# A helical minibinder against Nitrospira ribonuclease P protein

Target, the ribonuclease P protein component of an unclassified Nitrospira: MRSHRDIQAVKDHGRRISTALFNLLACKMDHIPSRVGIIVGRRFGNAVRRNRAKRVFRDLVRDSHSGLVSGSGILVFPKRDVLSSSRTDLLQAWKAALARMSLLRPD

Starting binder, 94 residues: SEEEEEELDEEELEEIYMILQIAEEFFKEMAKEISSEKQIRMLKKLRKMPKKIKEILEAIEENGDEELRKELREFFDEFPEGMYEFVEEMLEED

Computed backbone of the complex, before any changes:
Amino acid sequence: MRSHRDIQAVKDHGRRISTALFNLLACKMDHIPSRVGIIVGRRFGNAVRRNRAKRVFRDLVRDSHSGLVSGSGILVFPKRDVLSSSRTDLLQAWKAALARMSLLRPD
Amino acid sequence: SEEEEEELDEEELEEIYMILQIAEEFFKEMAKEISSEKQIRMLKKLRKMPKKIKEILEAIEENGDEELRKELREFFDEFPEGMYEFVEEMLEED
């Protein structure tokens, strides 16, 4: 069996990240531009809250899309706290997660 | 939500198909790394979800009714949970 360290290293290299504001899953999808899907399920809240979360993340994704590496498929699962967080805190968490998963282009 | 009908516009349908494409590729990547019978059974169940969702979408486009739209939304509630359960099983159990 592989050690706990090996399993965590695979997670760190682009399969899953959990933060206080969202969860992020990623995979390689060679031959296509990177794309981000936003998934908000019923446990998040009512329709109004779910639509707000979708709008918040659509704006976030749009603003960051040009900085994404190519060839990645990304699924983001917002958590309820995102609706009470500042945009600055959300943006910082989002960029940190993308960087940790090696999803950002070098400058 | 049974009393309210949320319309599936063109943007929403495109987002759903994009999500299905990403999920299918994610499952392909994970399949390369699993060998447990339990994990294989879970992955097989999850890989059937994109196909089931596509069938529901096609039925909605042809002669959709309120029950099919409700069924689609229920799959999207169930789908994120299934994905998280699978990932936890793959990464936290030995």

The site is a face of the target's sheet, where L25, C27, I39, L75 and F77 form a nonpolar patch bordered by arginines, including R15, R16, R35, R42, R43 and R58. The binder covers it with helices 2 and 4. All structures and outcomes below are computed, with no experiment to confirm them.

## The two helices across the sheet

Round 1. After E33->K and Y84->E, the binder is predicted to match the starting design in affinity. On helix 2, K33 gives up the salt bridge to target R15 and only grazes target K11. On helix 4, E84 trades the tyrosine's hydrogen bond to target N23 for one to the backbone of target G41, and rests against target F77. Losses and gains may cancel, and neither replacement is kept.

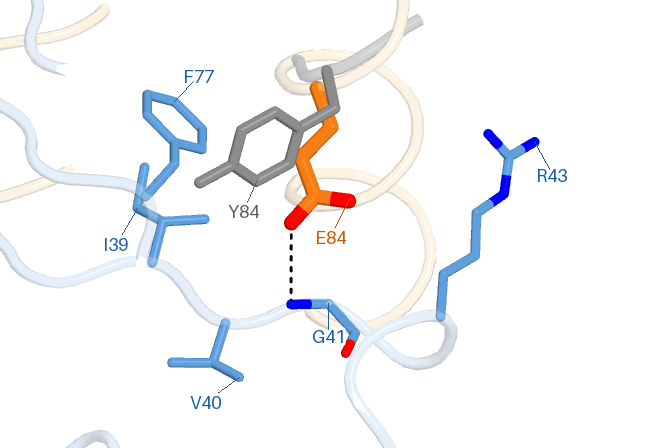
Y84->E near target G41 and F77, with the old binder overlaid on the new pose, the old side chain gray, the new one orange and target residues blue. Each close-up shows one of several predicted models, with close polar atoms joined by dashes; the discussion ignores those that don't recur across predictions.

Round 2. If F26->I and D77->M are introduced, the predicted verdict for binding is improvement. In helix 2, F26 meets only target C27, whereas I26 also reaches L25, A26 and L75, suggesting that the branched side chain fits the sheet better. In helix 4, M77 still lies against target R42 but cannot keep the salt bridge, while binder E33 gains one with target R16. Both replacements are carried forward.

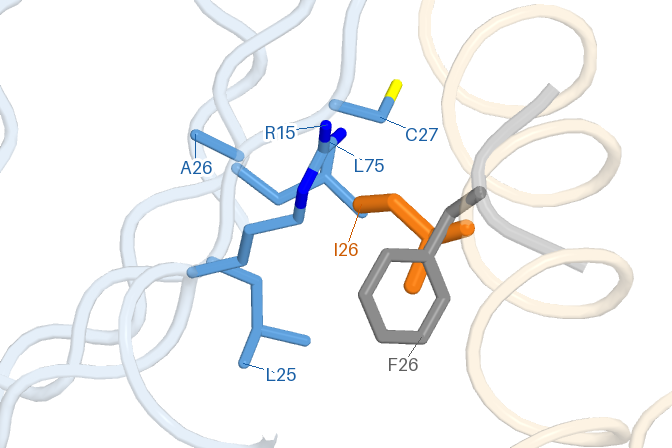
F26->I beside target L25, A26, C27 and L75.

Round 3. With M18->I and Y84->V, the modelled complex seems more tightly bound than with the best design so far. I18, in helix 2, leans on target R35 as the methionine does. V84 retains contact with target R43 but loses target F77 and the tyrosine's hydrogen bonds to the target backbone at I39 and P78. Binder M83 now reaches target I39 and binder L91 reaches target I17, so a smaller residue at 84 may let helix 4 settle differently. The pair is kept, with the credit undivided.

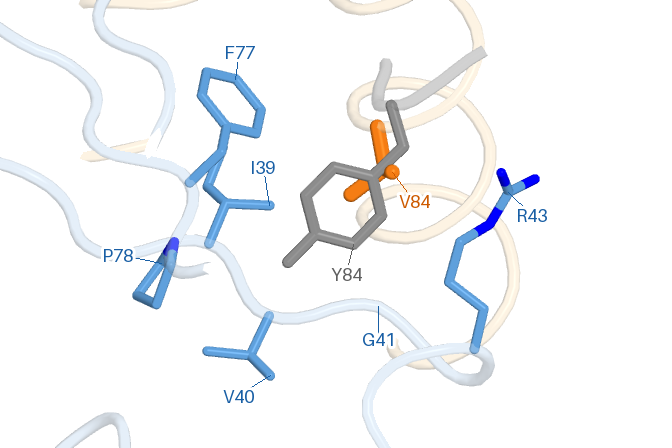
Y84->V near target I39, R43, F77 and P78.

Round 4. After M77->D, which restores the starting residue, the binder is expected to lose affinity relative to the best design so far. D77 makes a backbone hydrogen bond to target R42 in place of the methionine's packing, without recovering the salt bridge, and binder V84 leaves target R43. In this setting, a flexible nonpolar chain along the arginine's stem appears to be worth more than a short acid nearby. M77 stays.

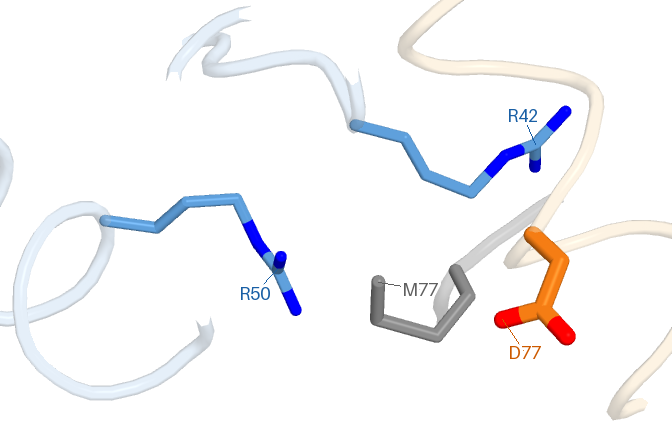
M77->D beside target R42 and R50.

Round 5. If I26->V and M30->Y are introduced, binding is predicted to be impaired. V26, one carbon shorter, keeps target C27 but no longer reaches L25 or L75. Further along helix 2, Y30 replaces a loosely placed methionine, lying against target R16 and hydrogen bonding to the target backbone at R15 and A26. These additions may fail to repay the lost nonpolar contact, and both replacements are dropped.

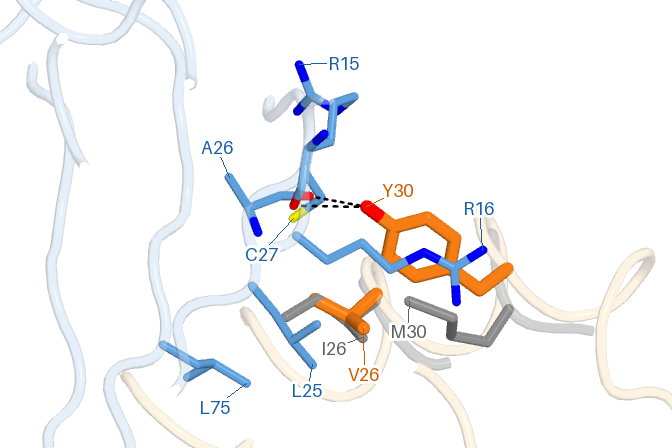
I26->V and M30->Y among target R15, R16, L25, A26, C27 and L75.

Round 6. With A23->P and V87->L, the predicted complex seems far more loosely bound, and no reliable arrangement of the two chains emerges. In the best design so far, binder A23 just brushes target L75, while V87 sits on target L25 and F77. Proline could distort the middle of helix 2, and leucine could crowd the sheet under helix 4, but the two cannot be told apart here. Neither is retained.

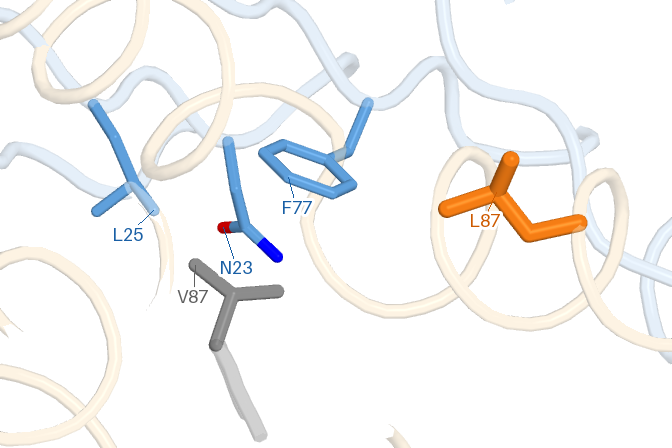
V87->L near target N23, L25 and F77, with the variant overlaid on the earlier pose.

## Helix 2 and the region around target M29 and R35

Round 7. After I22->M and E29->R, the binder shows a large loss in predicted affinity. Binder I22 nestles among target M29, R35, G73, I74 and L75, and the unbranched methionine loses I74 and L75. Binder R29 keeps the glutamate's contact with target C27 and adds a hydrogen bond to the backbone of target K28, but brings positive charge to a basic surface. Either poorer filling or that charge could be responsible, and the pair is discarded.

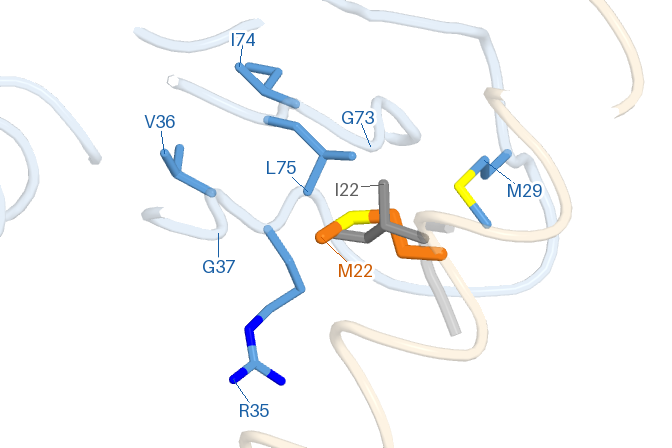
I22->M among target M29, R35, G73, I74 and L75.

Round 8. If I22->W and V87->A are introduced, the computed verdict for binding is severe impairment, with no dependable pose. Tryptophan is probably too bulky for the space isoleucine occupies against target G73 and L75. Alanine, meanwhile, may be too short to reach target L25 and F77 as the valine does. The binder keeps I22 and V87.

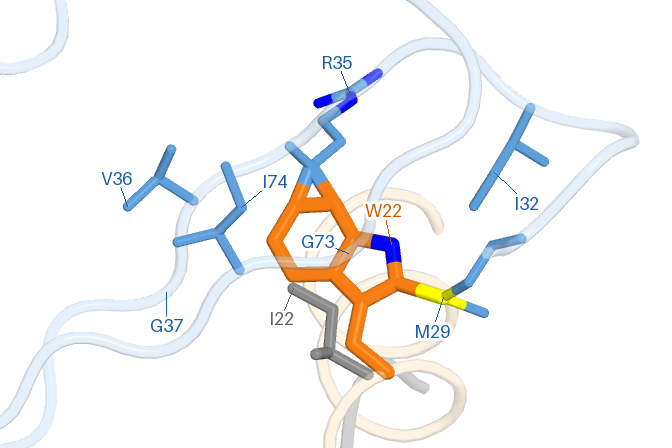
I22->W near target M29, R35, G73 and I74.

Round 9. With E15->S, E29->I and M30->S, the modelled complex seems much more loosely bound, and the binder's placement becomes uncertain. The replacements remove the salt bridge from binder E15 to target R58 and alter the residue lying on target C27, as well as one that skims target R16 and L25. Stripping acidic side chains from helix 2 may be costly against so basic a target, though no single cause is isolated. All three are dropped.

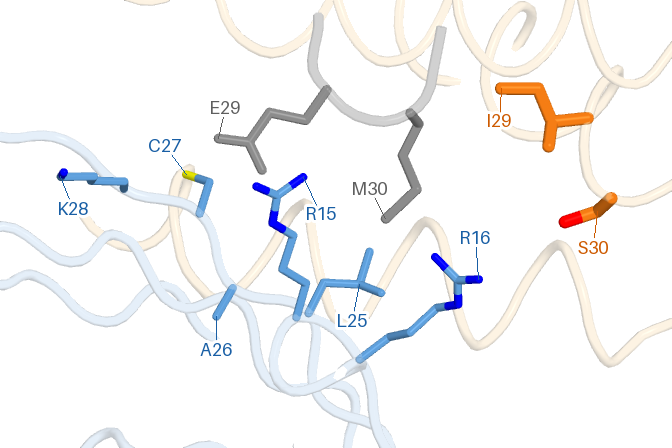
E29->I and M30->S near target R16, L25 and C27, with the variant overlaid on the earlier pose.

Round 10. After Q21->N, the binder is predicted to gain affinity over the best design so far. The amide side chain, on helix 2, becomes one carbon shorter, and both versions make only glancing contact with target M29. The contacts do not explain the gain. N21 is carried forward.

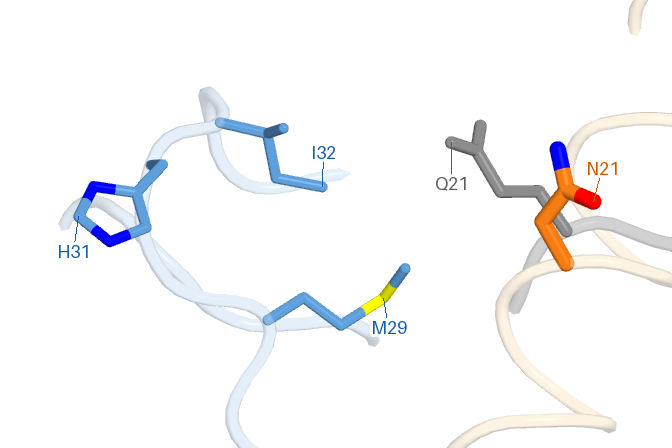
Q21->N near target M29, H31 and I32.

Round 11. If E5->I and I22->Q are introduced, binding is expected to suffer greatly, and no trustworthy pose is found. Binder E5, in helix 1, has no lasting contact with the target. Q22 would put a polar amide where isoleucine meets target M29, I74 and L75, making it the likelier cause, although an effect of I5 on the binder's fold cannot be excluded. Neither is kept.

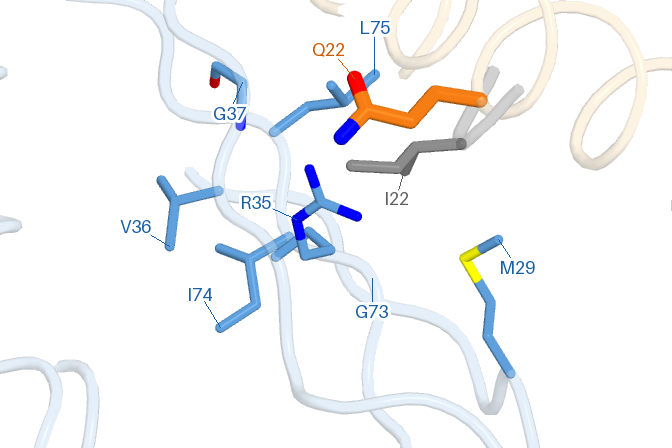
I22->Q among target M29, R35, I74 and L75, with the variant overlaid on the earlier pose.

Round 12. With E14->V and I22->V, the predicted complex seems far more loosely bound. Binder E14, in helix 2, forms a salt bridge with target R35, whereas V14 makes no stable contact. V22 preserves most of the isoleucine's neighbours but also loses target R35. Releasing this arginine at both positions plausibly accounts for the decline, and the replacements are set aside.

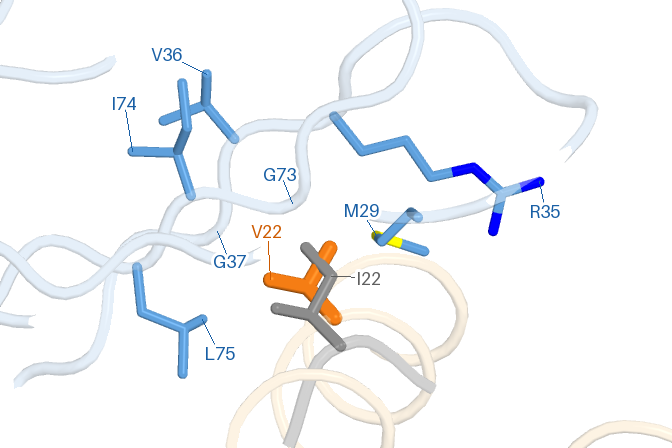
I22->V among target M29, R35, G73, I74 and L75.

Round 13. After I18->E and E93->Q, the binder shows a steep fall in computed affinity. Although glutamate could pair with target R35, E18 loses the isoleucine's contact and finds no partner. The binder shifts, and its I22 leaves target I74. In the terminal loop, Q93 gives up only a faint contact with target H4, so the loss of nonpolar packing at 18 is the more plausible cause. Both are dropped.

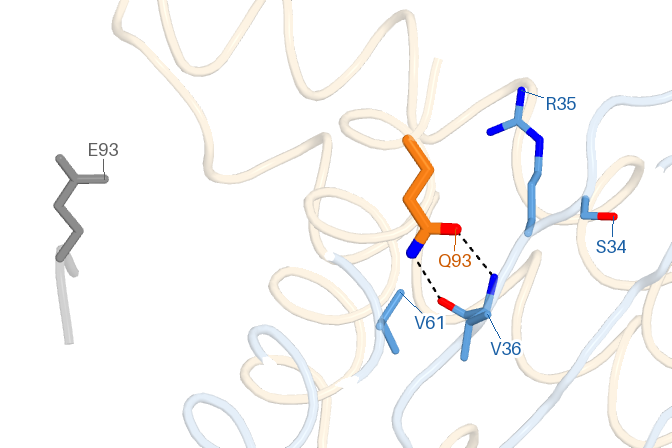
E93->Q, with target S34, R35, V36 and V61 drawn and the old binder overlaid on the new pose.

## Helix 4 and the basic rim

Round 14. If P80->S, L91->M and D94->Q are introduced, binding is predicted to improve. S80, like the proline, only skirts target I39, V40 and G41. M91 keeps the leucine's contacts with target R16, I17 and S18 but loses N23, and position 94 stays clear of the target. Binder M77 newly reaches target G41 and R50, perhaps because removing the proline relaxes helix 4. All three are carried forward, with none shown to be decisive.

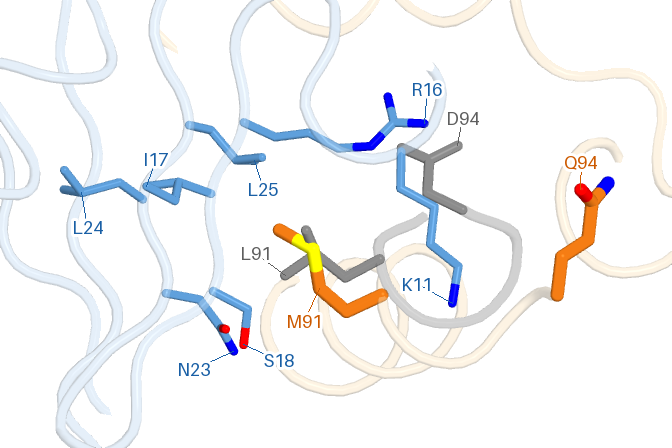
L91->M and D94->Q, with target R16, I17, S18 and N23.

Round 15. With E15->K, M30->P and E33->M, the modelled complex seems about as tightly bound as before. Binder K15 lies against target R58, replacing a salt bridge with like charges, but binder E6 now pairs with that arginine and E5 with target R50. P30 loses target L25, which binder M33 takes up. These handovers may explain the even result, and the best design so far is unchanged.

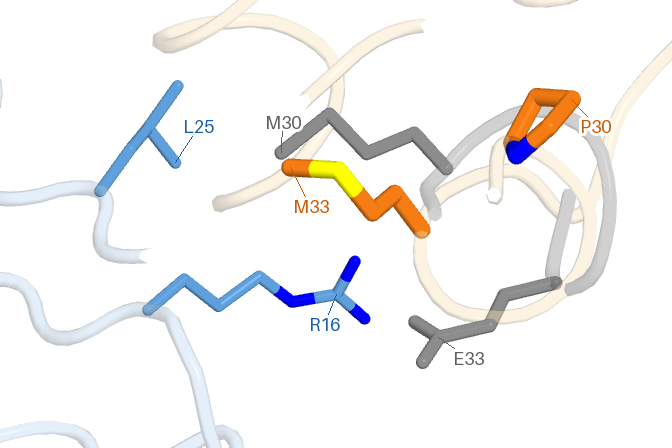
E33->M and M30->P near target R16 and L25, with the old binder overlaid on the new pose.

Round 16. After I19->T, E25->F and M77->D, predicted affinity is on a par with the best design so far. In helix 2, T19 keeps target I39 but loses G37 and L75, while F25 lies on target M29 as the glutamate does. D77 has only faint contact with target R42 and R50. Aspartate alone is unfavorable in round 4, so its cost may be offset here, perhaps by F25 or by new packing of binder M90 on target L25. The set is not adopted.

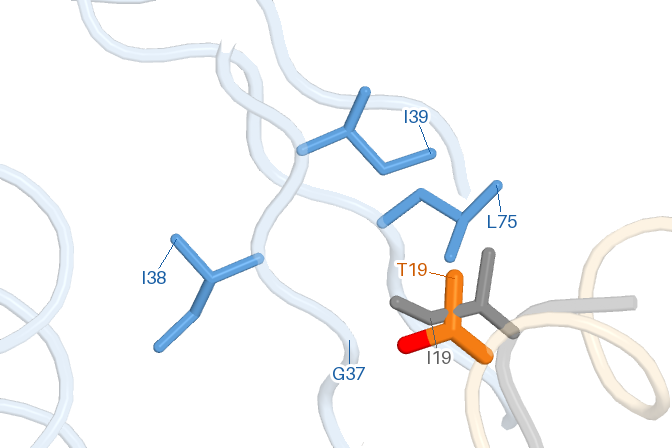
I19->T beside target G37, I39 and L75.

Round 17. If M77->Q, M83->Y and E88->Y are introduced, the predicted verdict for binding is impairment. Q77 largely withdraws from target G41, R42 and R50. Y83 adds target L25 and L75 to the methionine's I39 and F77. Y88 touches target R43 but cannot form the glutamate's salt bridge, and binder E81 loses its own bridge to R43. The wider coverage of the sheet apparently fails to compensate at the rim, and none of the three is kept.

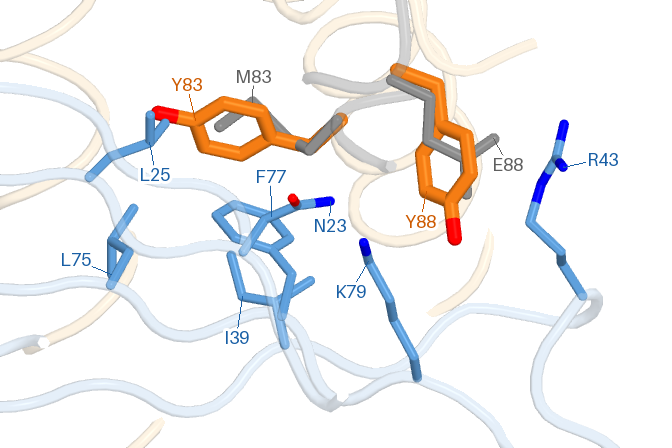
M83->Y and E88->Y with target L25, I39, R43, L75 and F77.

## What the site favors

The best design overall comes from round 14 and carries M18->I, Q21->N, F26->I, D77->M, P80->S, Y84->V, L91->M and D94->Q. It is predicted to bind far better than the starting design, with a confidently modelled interface.

Final binder: SEEEEEELDEEELEEIYIILNIAEEIFKEMAKEISSEKQIRMLKKLRKMPKKIKEILEAIEENGDEELRKELREFFMEFSEGMVEFVEEMMEEQ

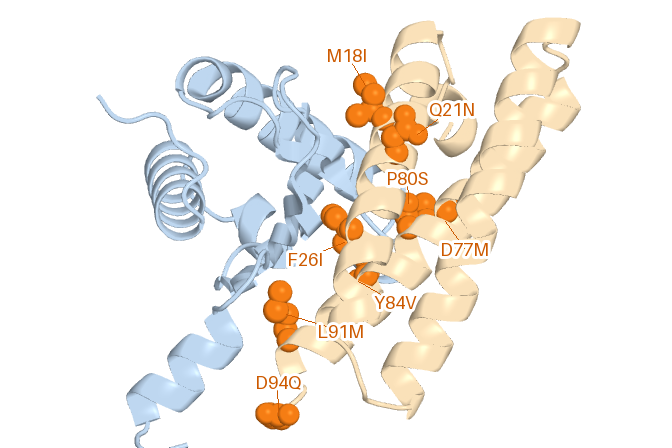
The final complex, with the target pale blue, the binder pale orange and side chains that differ from the start as orange spheres.

The predictions favor medium-sized nonpolar side chains over the sheet. Binder I19, I22 and I26 converge on target L75, while binder M83 and V87 cover target I39, L25 and F77. Position 22 looks especially demanding: every variant with methionine, tryptophan, glutamine or valine there fares far worse, though each carries another replacement.

At the rim, the predictions favor both packing and charge pairing. Binder I18, M77, V84 and M91 lie against target R35, R42, R43 and R16, respectively. Glutamates supply the salt bridges: binder E15 to target R58, E78 to R42, and E81, E85 and E88 to R43.

The predictions caution against shortening I26, resizing V87, placing proline at 23 and removing the glutamates that engage target R35 or R43, all on evidence from combined replacements. They also disfavor trading the nonpolar residues at 18 and 77 for acids merely because an arginine is close.